Design review of a nanobody against a Clostridium replicase

Target sequence, a Clostridium replicase or possibly one domain of it: MKIIRVNRGNGKTTELVKKSNKEWQYIICKDEQRVQIIMETAKWLKLDIPFPIIIKELPLRSIHIESVLVDDLDDVLESIIGKRIDYATTSCEIEG

Starting design, a 114-residue nanobody (VHH): QVQLVETGGGLVQPGGSLRLSCTASGFDLSFYIVTWYRQAPGKQRELVAVINAITGSTNYTDSVRGRFTISRDNTKNMVYLQMNSLKPEDTAVYYCNVPALGSWGQGTQVTVSS

Structure prediction before any mutation:
Amino acid sequence: MKIIRVNRGNGKTTELVKKSNKEWQYIICKDEQRVQIIMETAKWLKLDIPFPIIIKELPLRSIHIESVLVDDLDDVLESIIGKRIDYATTSCEIEG
Amino acid sequence: QVQLVETGGGLVQPGGSLRLSCTASGFDLSFYIVTWYRQAPGKQRELVAVINAITGSTNYTDSVRGRFTISRDNTKNMVYLQMNSLKPEDTAVYYCNVPALGSWGQGTQVTVSS
């Protein structure tokens, strides 16, 4: 897993949409508001992407989805857990 | 097994109506977002309509807004696309899809011509 850290205002959604289009990977996001923002971004960029998946549809059970992209990692995790995360460790590569 | 089957396509005159059905088996549609896409020959697949079967909220691409209605019947495990005021440019194969399951139906042909 690779984590992209982007300072505020720097097109996180744009990068995610470009990757989703290039590799045809599903984006997991928090809710329908995020889906709308992602799909409007894709439309503005004139890029086709697979329709995003919301956390209420988890867990993924399809054998046809081997890997995913995650929109706003900490927001998605806190939404799944239902509490704020005070501290976390990772061995993942962080870019940015 | 997870299956989606589209039905209700056919030949219709301009200004006519059709109702497409998407029947799910092997899972419960009420837990998922369901989409309708269409693809005309030689064109890219285009998103048409979305229903969040969890909340019932809907959305549509601009070219069909006001003419098409997506709806659901959870007791029958079905999603519908009511297509009114049909135009020749609506001619396509229509597919239902559940992105979270990676599931697509086989499609149903809609042809709008005189």
């Amino acid at each position: 897993m690779k984590i992209i850290r982007v300072n505020r205002g720097n097109g996180k959604t744009t990068e995610l949409v470009k990757k989703s289009n290039k590799e045809w990977q599903y984006i997991i996001c928090k809710d329908e508001q995020r889906v709308q923002i992602i799909m409007e971004t894709a439309k503005w960029l004139k890029l086709d992407i697979p329709f995003p998946i919301i956390i209420k549809e988890l867990p993924l059970r399809s054998i046809h989805i081997e890997s995913v992209l995650v929109d706003d990692l900490d927001d998605v995790l806190e939404s799944i857990i239902g509490k704020r995360i005070d501290y976390a460790t990772t061995s993942c590569e962080i870019e940015g | 097994q997870v299956q989606l089957v589209e039905t209700g396509g056919g030949l219709v005159q301009p200004g006519g109506s059709l109702r497409l059905s998407c029947t799910a088996s092997g899972f419960d549609l009420s837990f998922y977002i369901v989409t309708w896409y269409r693809q005309a020959p030689g064109k890219q697949r285009e998103l048409v309509a979305v229903i969040n079967a969890i909340t019932g909220s809907t959305n549509y691409t601009d070219s069909v807004r006001g003419r098409f209605t997506i709806s659901r019947d959870n007791t029958k495990n079905m999603v519908y696309l009511q297509m009114n005021s049909l135009k020749p440019e609506d001619t396509a194969v229509y597919y239902c899809n559940v992105p979270a399951l990676g599931s697509w139906g086989q499609g149903t042909q809609v042809t709008v011509s005189s």

The site combines helical target residues, including Glu32, Gln36, Lys43, Lys56 and Glu57, with loop residues such as Tyr26, Phe51, Ile53, Ile54, Ser62 and Ile65. In the starting design, binder Ile33, Thr35, Leu47, Val50 and Pro99 gather around target Phe51, while binder Asp62 forms a salt bridge with target Lys43. Numbering runs sequentially along each chain and follows no antibody scheme.

All structures and binding outcomes here are computational estimates, and none has been measured. Each trial mutates the binder and is compared with the template, the best design up to that point.

Trial 1. P99T changes a CDR3 proline that rests against target Tyr26 and Phe51. The modelled interface is essentially unchanged, and the template keeps Pro99. The threonine still meets Tyr26, adds target Ile53, and exchanges packing on Phe51 for a hydrogen bond to that residue's backbone. These gains and losses may roughly cancel.

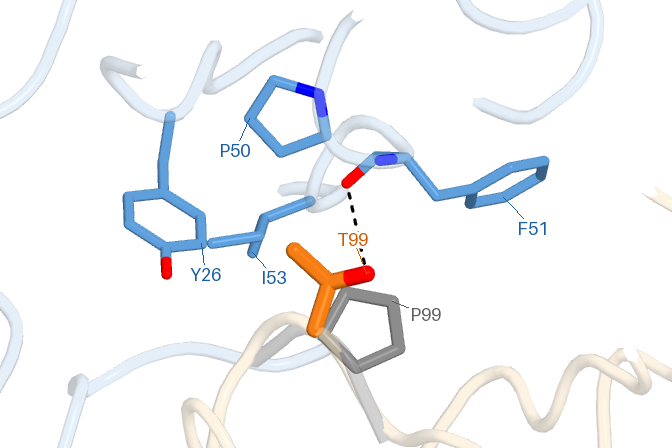
P99T beside target Tyr26, Pro50, Phe51 and Ile53, with the old side chain gray, the new one orange and target residues blue, as in all close-ups. The close-ups each come from a single predicted structure, whose polar contacts are dashed; only those that persist from model to model count as bonds in the text.

Trial 2. A100P replaces the next CDR3 residue, an alanine touching target Ile53 and Glu57. The variant is a poorer predicted binder and is dropped. It has no reliable pose from which to read contacts. Proline removes a backbone NH and restricts the chain, so a second one directly after Pro99 may disturb the loop's shape.

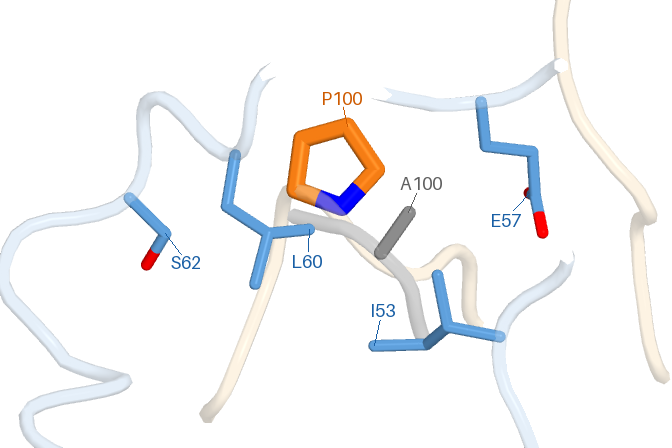
A100P laid onto the template's pose, with target Ile53, Glu57, Leu60 and Ser62.

Trial 3. G102D adds an acidic side chain in CDR3, where glycine only grazes target Tyr26, Ser62, His64 and Ile65. The modelled interface improves greatly, and this becomes the template. Asp102 hydrogen-bonds to Tyr26 and packs against both that residue and Ile65. A carboxylate is a good partner for a tyrosine hydroxyl, and the short side chain probably turns a loose approach into an anchor.

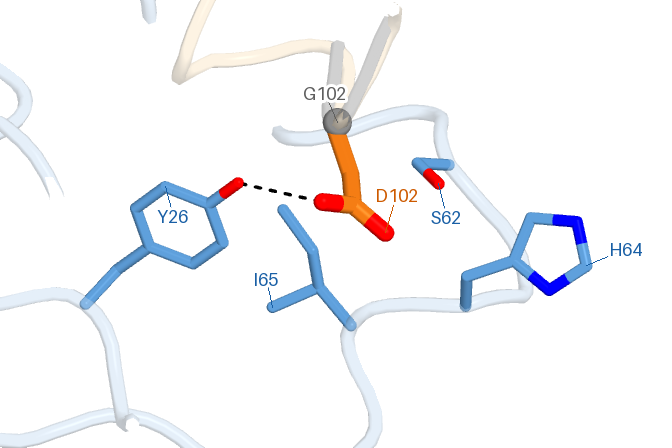
G102D with target Tyr26, Ser62, His64 and Ile65.

Trial 4. N59L makes a CDR2 position hydrophobic where asparagine has no consistent contact with the target. The result is a poorer predicted binder, so Asn59 stays. Leucine finds no lasting partner either, and the contacts leave the decline unexplained.

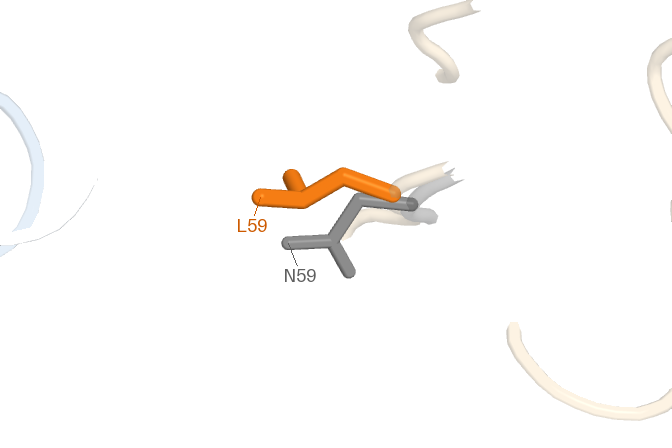
N59L, with no target residue near enough to draw.

Trial 5. S57W puts a large aromatic in place of a CDR2 serine that hydrogen-bonds to target Glu32. This gives a better predicted binder, and Trp57 joins Asp102 in the template. The indole lies against target Glu32 and Gln36, and binder Thr55 picks up a hydrogen bond to Glu32, although binder Leu101 loses its backbone hydrogen bond to target Ser62. The likely benefit is that the ring covers more helical surface while the glutamate remains supplied with polar partners.

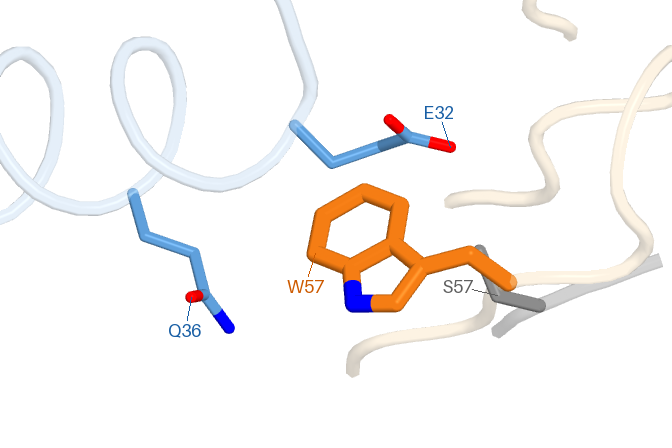
S57W with target Glu32 and Gln36.

Trial 6. F31L swaps a CDR1 aromatic, which only brushes target Lys56 and Glu57, for an aliphatic residue. Predicted binding holds about level, and Phe31 is retained. Leucine makes the same faint contacts, suggesting that this position sits at the margin of the interface.

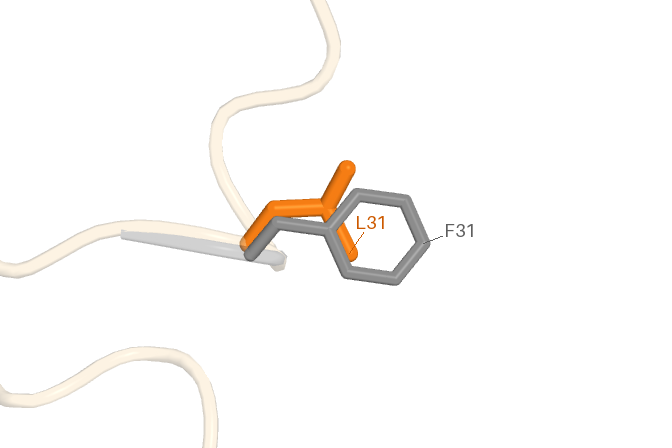
F31L, with no target residue within drawing range.

Trial 7. I54N replaces a CDR2 isoleucine that leans on target Lys56 with a polar residue of similar size. The modelled interface improves, and Asn54 is carried forward with Trp57 and Asp102. The asparagine has no persistent target contact, so no new interaction accounts for the gain. It may suit the charged surroundings or the CDR2 turn better than isoleucine does.

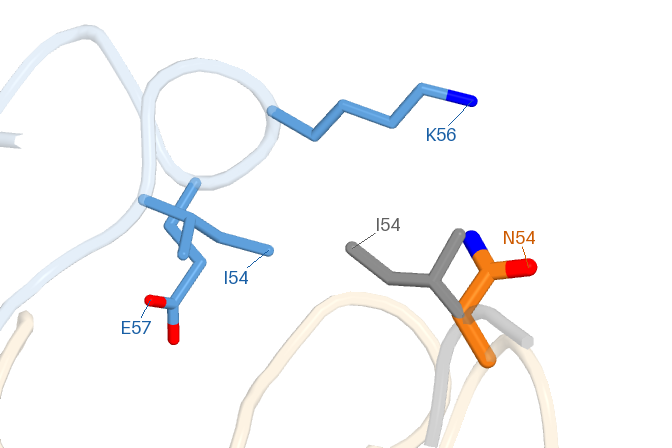
Binder I54N with target Ile54, Lys56 and Glu57.

Trial 8. W57H substitutes a smaller, more polar ring for the CDR2 tryptophan, which in this template packs against target Glu32. The variant is a far poorer predicted binder and is set aside. It cannot be placed on the target with confidence. Losing the broad indole surface may contribute, but without a dependable pose the severity is unexplained.

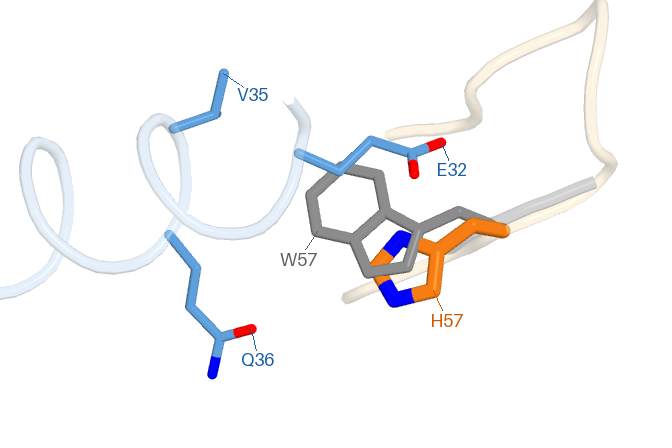
W57H laid onto the template's pose, with target Glu32, Val35 and Gln36.

Trial 9. F31L is tried again, now with Asn54 present and binder Phe31 still just skimming target Lys56 and Glu57. The modelled interface shows no real change, and the template stands. Leucine's contacts are equally marginal, so the aromatic ring appears to add little in either background.

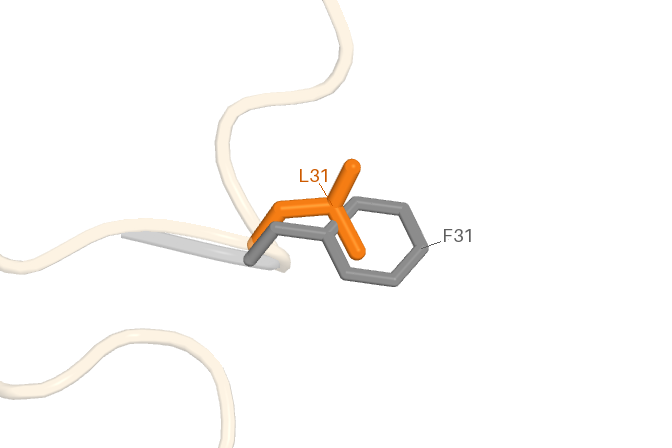
F31L in the Asn54 template, with no target residue close enough to show.

Trial 10. P99V puts a branched hydrophobic residue in place of the CDR3 proline on target Tyr26 and Phe51. The modelled interface deteriorates sharply, and Pro99 remains. Valine touches Tyr26 and target Ile53 but leaves Phe51, and binder Asp102 loses its hydrogen bond and its packing on target Tyr26 and Ile65. Proline may hold the loop so that Asp102 can engage. The similarly shaped threonine was tolerated, but it could hydrogen-bond to the Phe51 backbone and was tested before Asp102 was introduced.

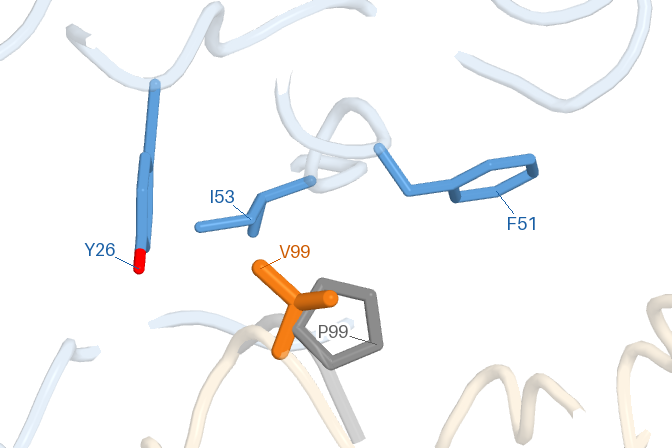
P99V with target Tyr26, Phe51 and Ile53.

Trial 11. D102G restores the original CDR3 glycine, removing the side chain that hydrogen-bonds to target Tyr26 and packs on it and Ile65. The reversion is a poorer predicted binder, so the aspartate is kept. Glycine makes only a glancing contact with target Ser62. Together with trial 3, this supports a contribution from Asp102 both with and without the CDR2 mutations.

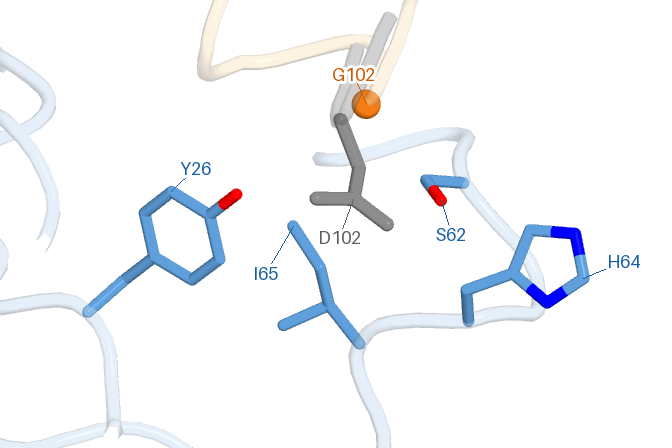
D102G with target Tyr26, Ser62, His64 and Ile65.

Trial 12. L101I moves the branch point of a CDR3 side chain that now scarcely reaches target Ser62. The two designs are comparable predicted binders, and Leu101 stays. Isoleucine has the same slight contact, so the target probably has little opportunity to distinguish the two shapes.

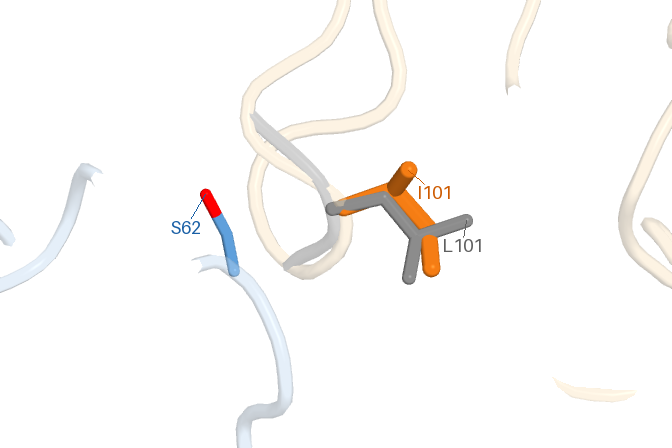
L101I beside target Ser62.

Trial 13. F31Y adds a hydroxyl to the CDR1 ring at the fringe of target Lys56 and Glu57. The modelled interface is much the same, and the mutation is not adopted. Tyrosine gains no hydrogen bond to either charged residue. With phenylalanine, leucine and tyrosine behaving alike, position 31 looks permissive.

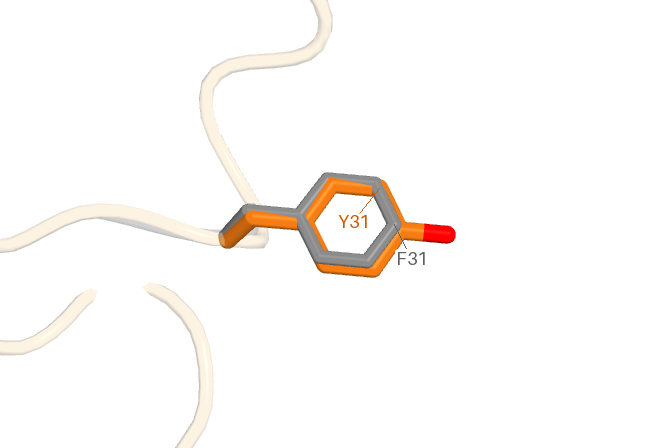
F31Y, with no target residue near enough to appear.

Trial 14. Y32I replaces the neighbouring CDR1 tyrosine, which lies against target Glu57, with a shorter branched side chain. Here the modelled interface deteriorates, and the template keeps Tyr32. Isoleucine still packs on Glu57, so the loss is not a matter of a missing partner. The flat, partly polar tyrosine may fit beside the glutamate better, or support the shape of CDR1.

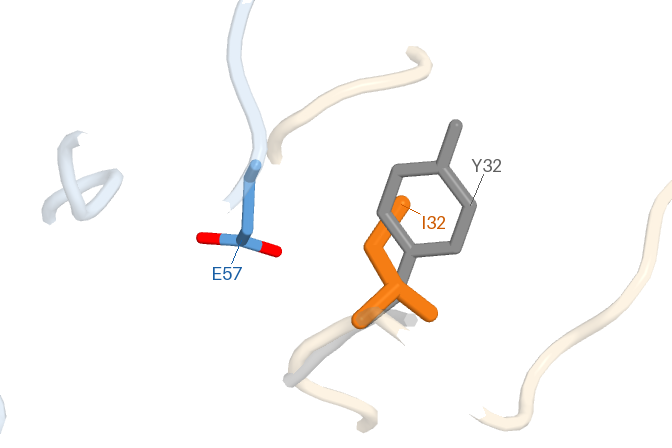
Y32I beside target Glu57.

Trial 15. N59F introduces an aromatic ring in CDR2 where asparagine now lightly touches target Gln36. Predicted binding is about the same, leaving Asn59 in place. Phenylalanine packs against target Gln36 and Met39, and binder Trp57 gains contact with target Val35. The extra packing brings no evident reward. Given the earlier leucine result, hydrophobic substitution here has shown no advantage.

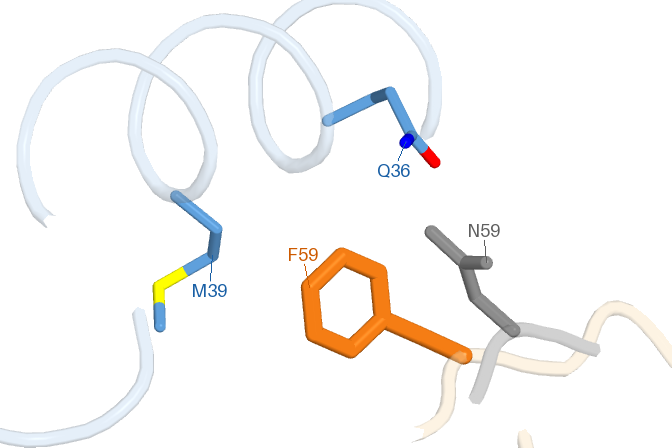
N59F with target Gln36 and Met39.

Trial 16. Y32W enlarges the CDR1 aromatic that rests on target Glu57. This yields a poorer predicted binder and is discarded. Tryptophan keeps the Glu57 contact, as isoleucine did, so the contacts do not explain the drop. Since both a smaller and a larger residue fall short, tyrosine's particular shape or its hydroxyl may matter.

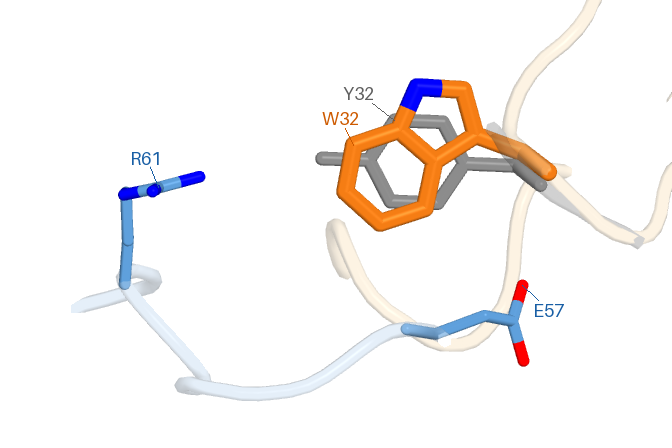
Y32W with target Glu57 and Arg61.

Trial 17. W57S returns the CDR2 tryptophan packed on target Glu32 to its starting serine. The modelled interface deteriorates, and Trp57 is retained. Serine now hardly touches Glu32 and does not recover its original hydrogen bond. This supports a role for the indole, although size alone cannot explain the position, because histidine fares worse than the smaller serine.

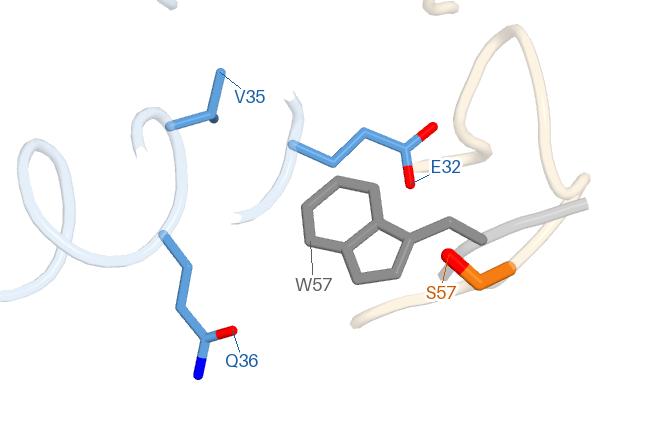
W57S with target Glu32, Val35 and Gln36.

Trial 18. A100P is revisited on the current template, where the CDR3 alanine still contacts target Ile53 and Glu57. The variant is a much poorer predicted binder, and Ala100 stays. Once more no trustworthy pose emerges. The same behaviour in two backgrounds suggests that this part of the loop cannot accommodate proline's ring or its backbone constraints.

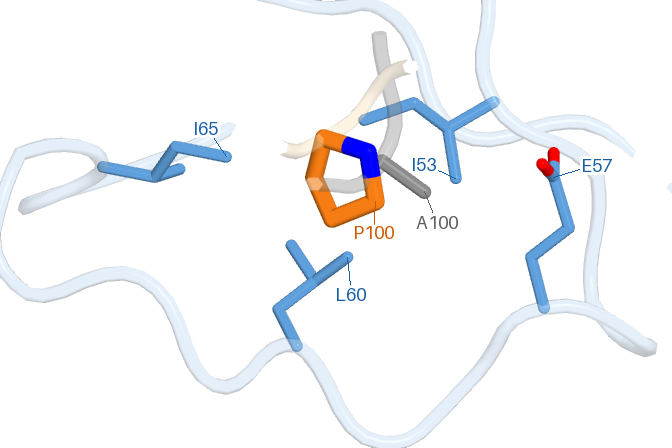
A100P laid onto the template's pose, with target Ile53, Glu57, Leu60 and Ile65.

Trial 19. T35M lengthens a compact CDR1 side chain that packs on target Phe51. The modelled interface deteriorates severely, and the mutation is not kept. Methionine still touches Phe51, so the contacts alone give no reason. Several binder residues already surround that ring, and a longer side chain may crowd them.

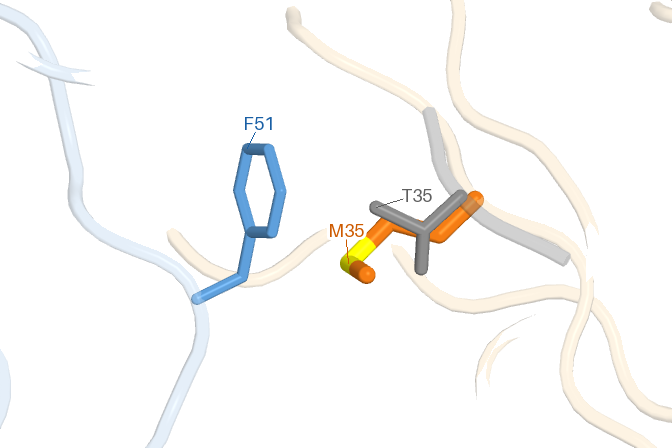
T35M beside target Phe51.

The best design overall is the template from trial 7, carrying I54N, S57W and G102D. It is a far better predicted binder than the starting design, and its interface is modelled with confidence.

Final sequence: QVQLVETGGGLVQPGGSLRLSCTASGFDLSFYIVTWYRQAPGKQRELVAVINANTGWTNYTDSVRGRFTISRDNTKNMVYLQMNSLKPEDTAVYYCNVPALDSWGQGTQVTVSS

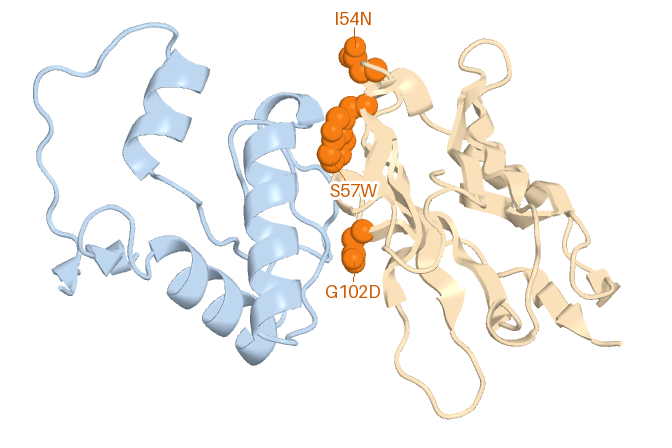
The whole final complex, with the target pale blue, the binder pale orange and the side chains that differ from the start as orange spheres.

The predictions favor a binder that cradles target Phe51 with compact, largely hydrophobic side chains, here Ile33, Thr35, Leu47, Val50 and Pro99. At target Tyr26 and Ile65 they favor a short hydrogen-bond acceptor, binder Asp102, with Pro99 and Ala100 probably setting up its loop. Target Glu32 is best served by binder Trp57 together with hydrogen bonds from Asn52 and Thr55. Target Glu57 takes packing from binder Tyr32 and Ala100 and a backbone hydrogen bond from Ile33. The salt bridge from binder Asp62 to target Lys43 persists, though no trial tests its value.

Away from these anchors, the predictions prefer polar asparagine to isoleucine at binder position 54, and are indifferent among the residues tried at 31 and 101. They argue against proline at binder position 100, valine at 99, methionine at 35, leucine at 59, and any of the tested replacements for Tyr32, Trp57 or Asp102.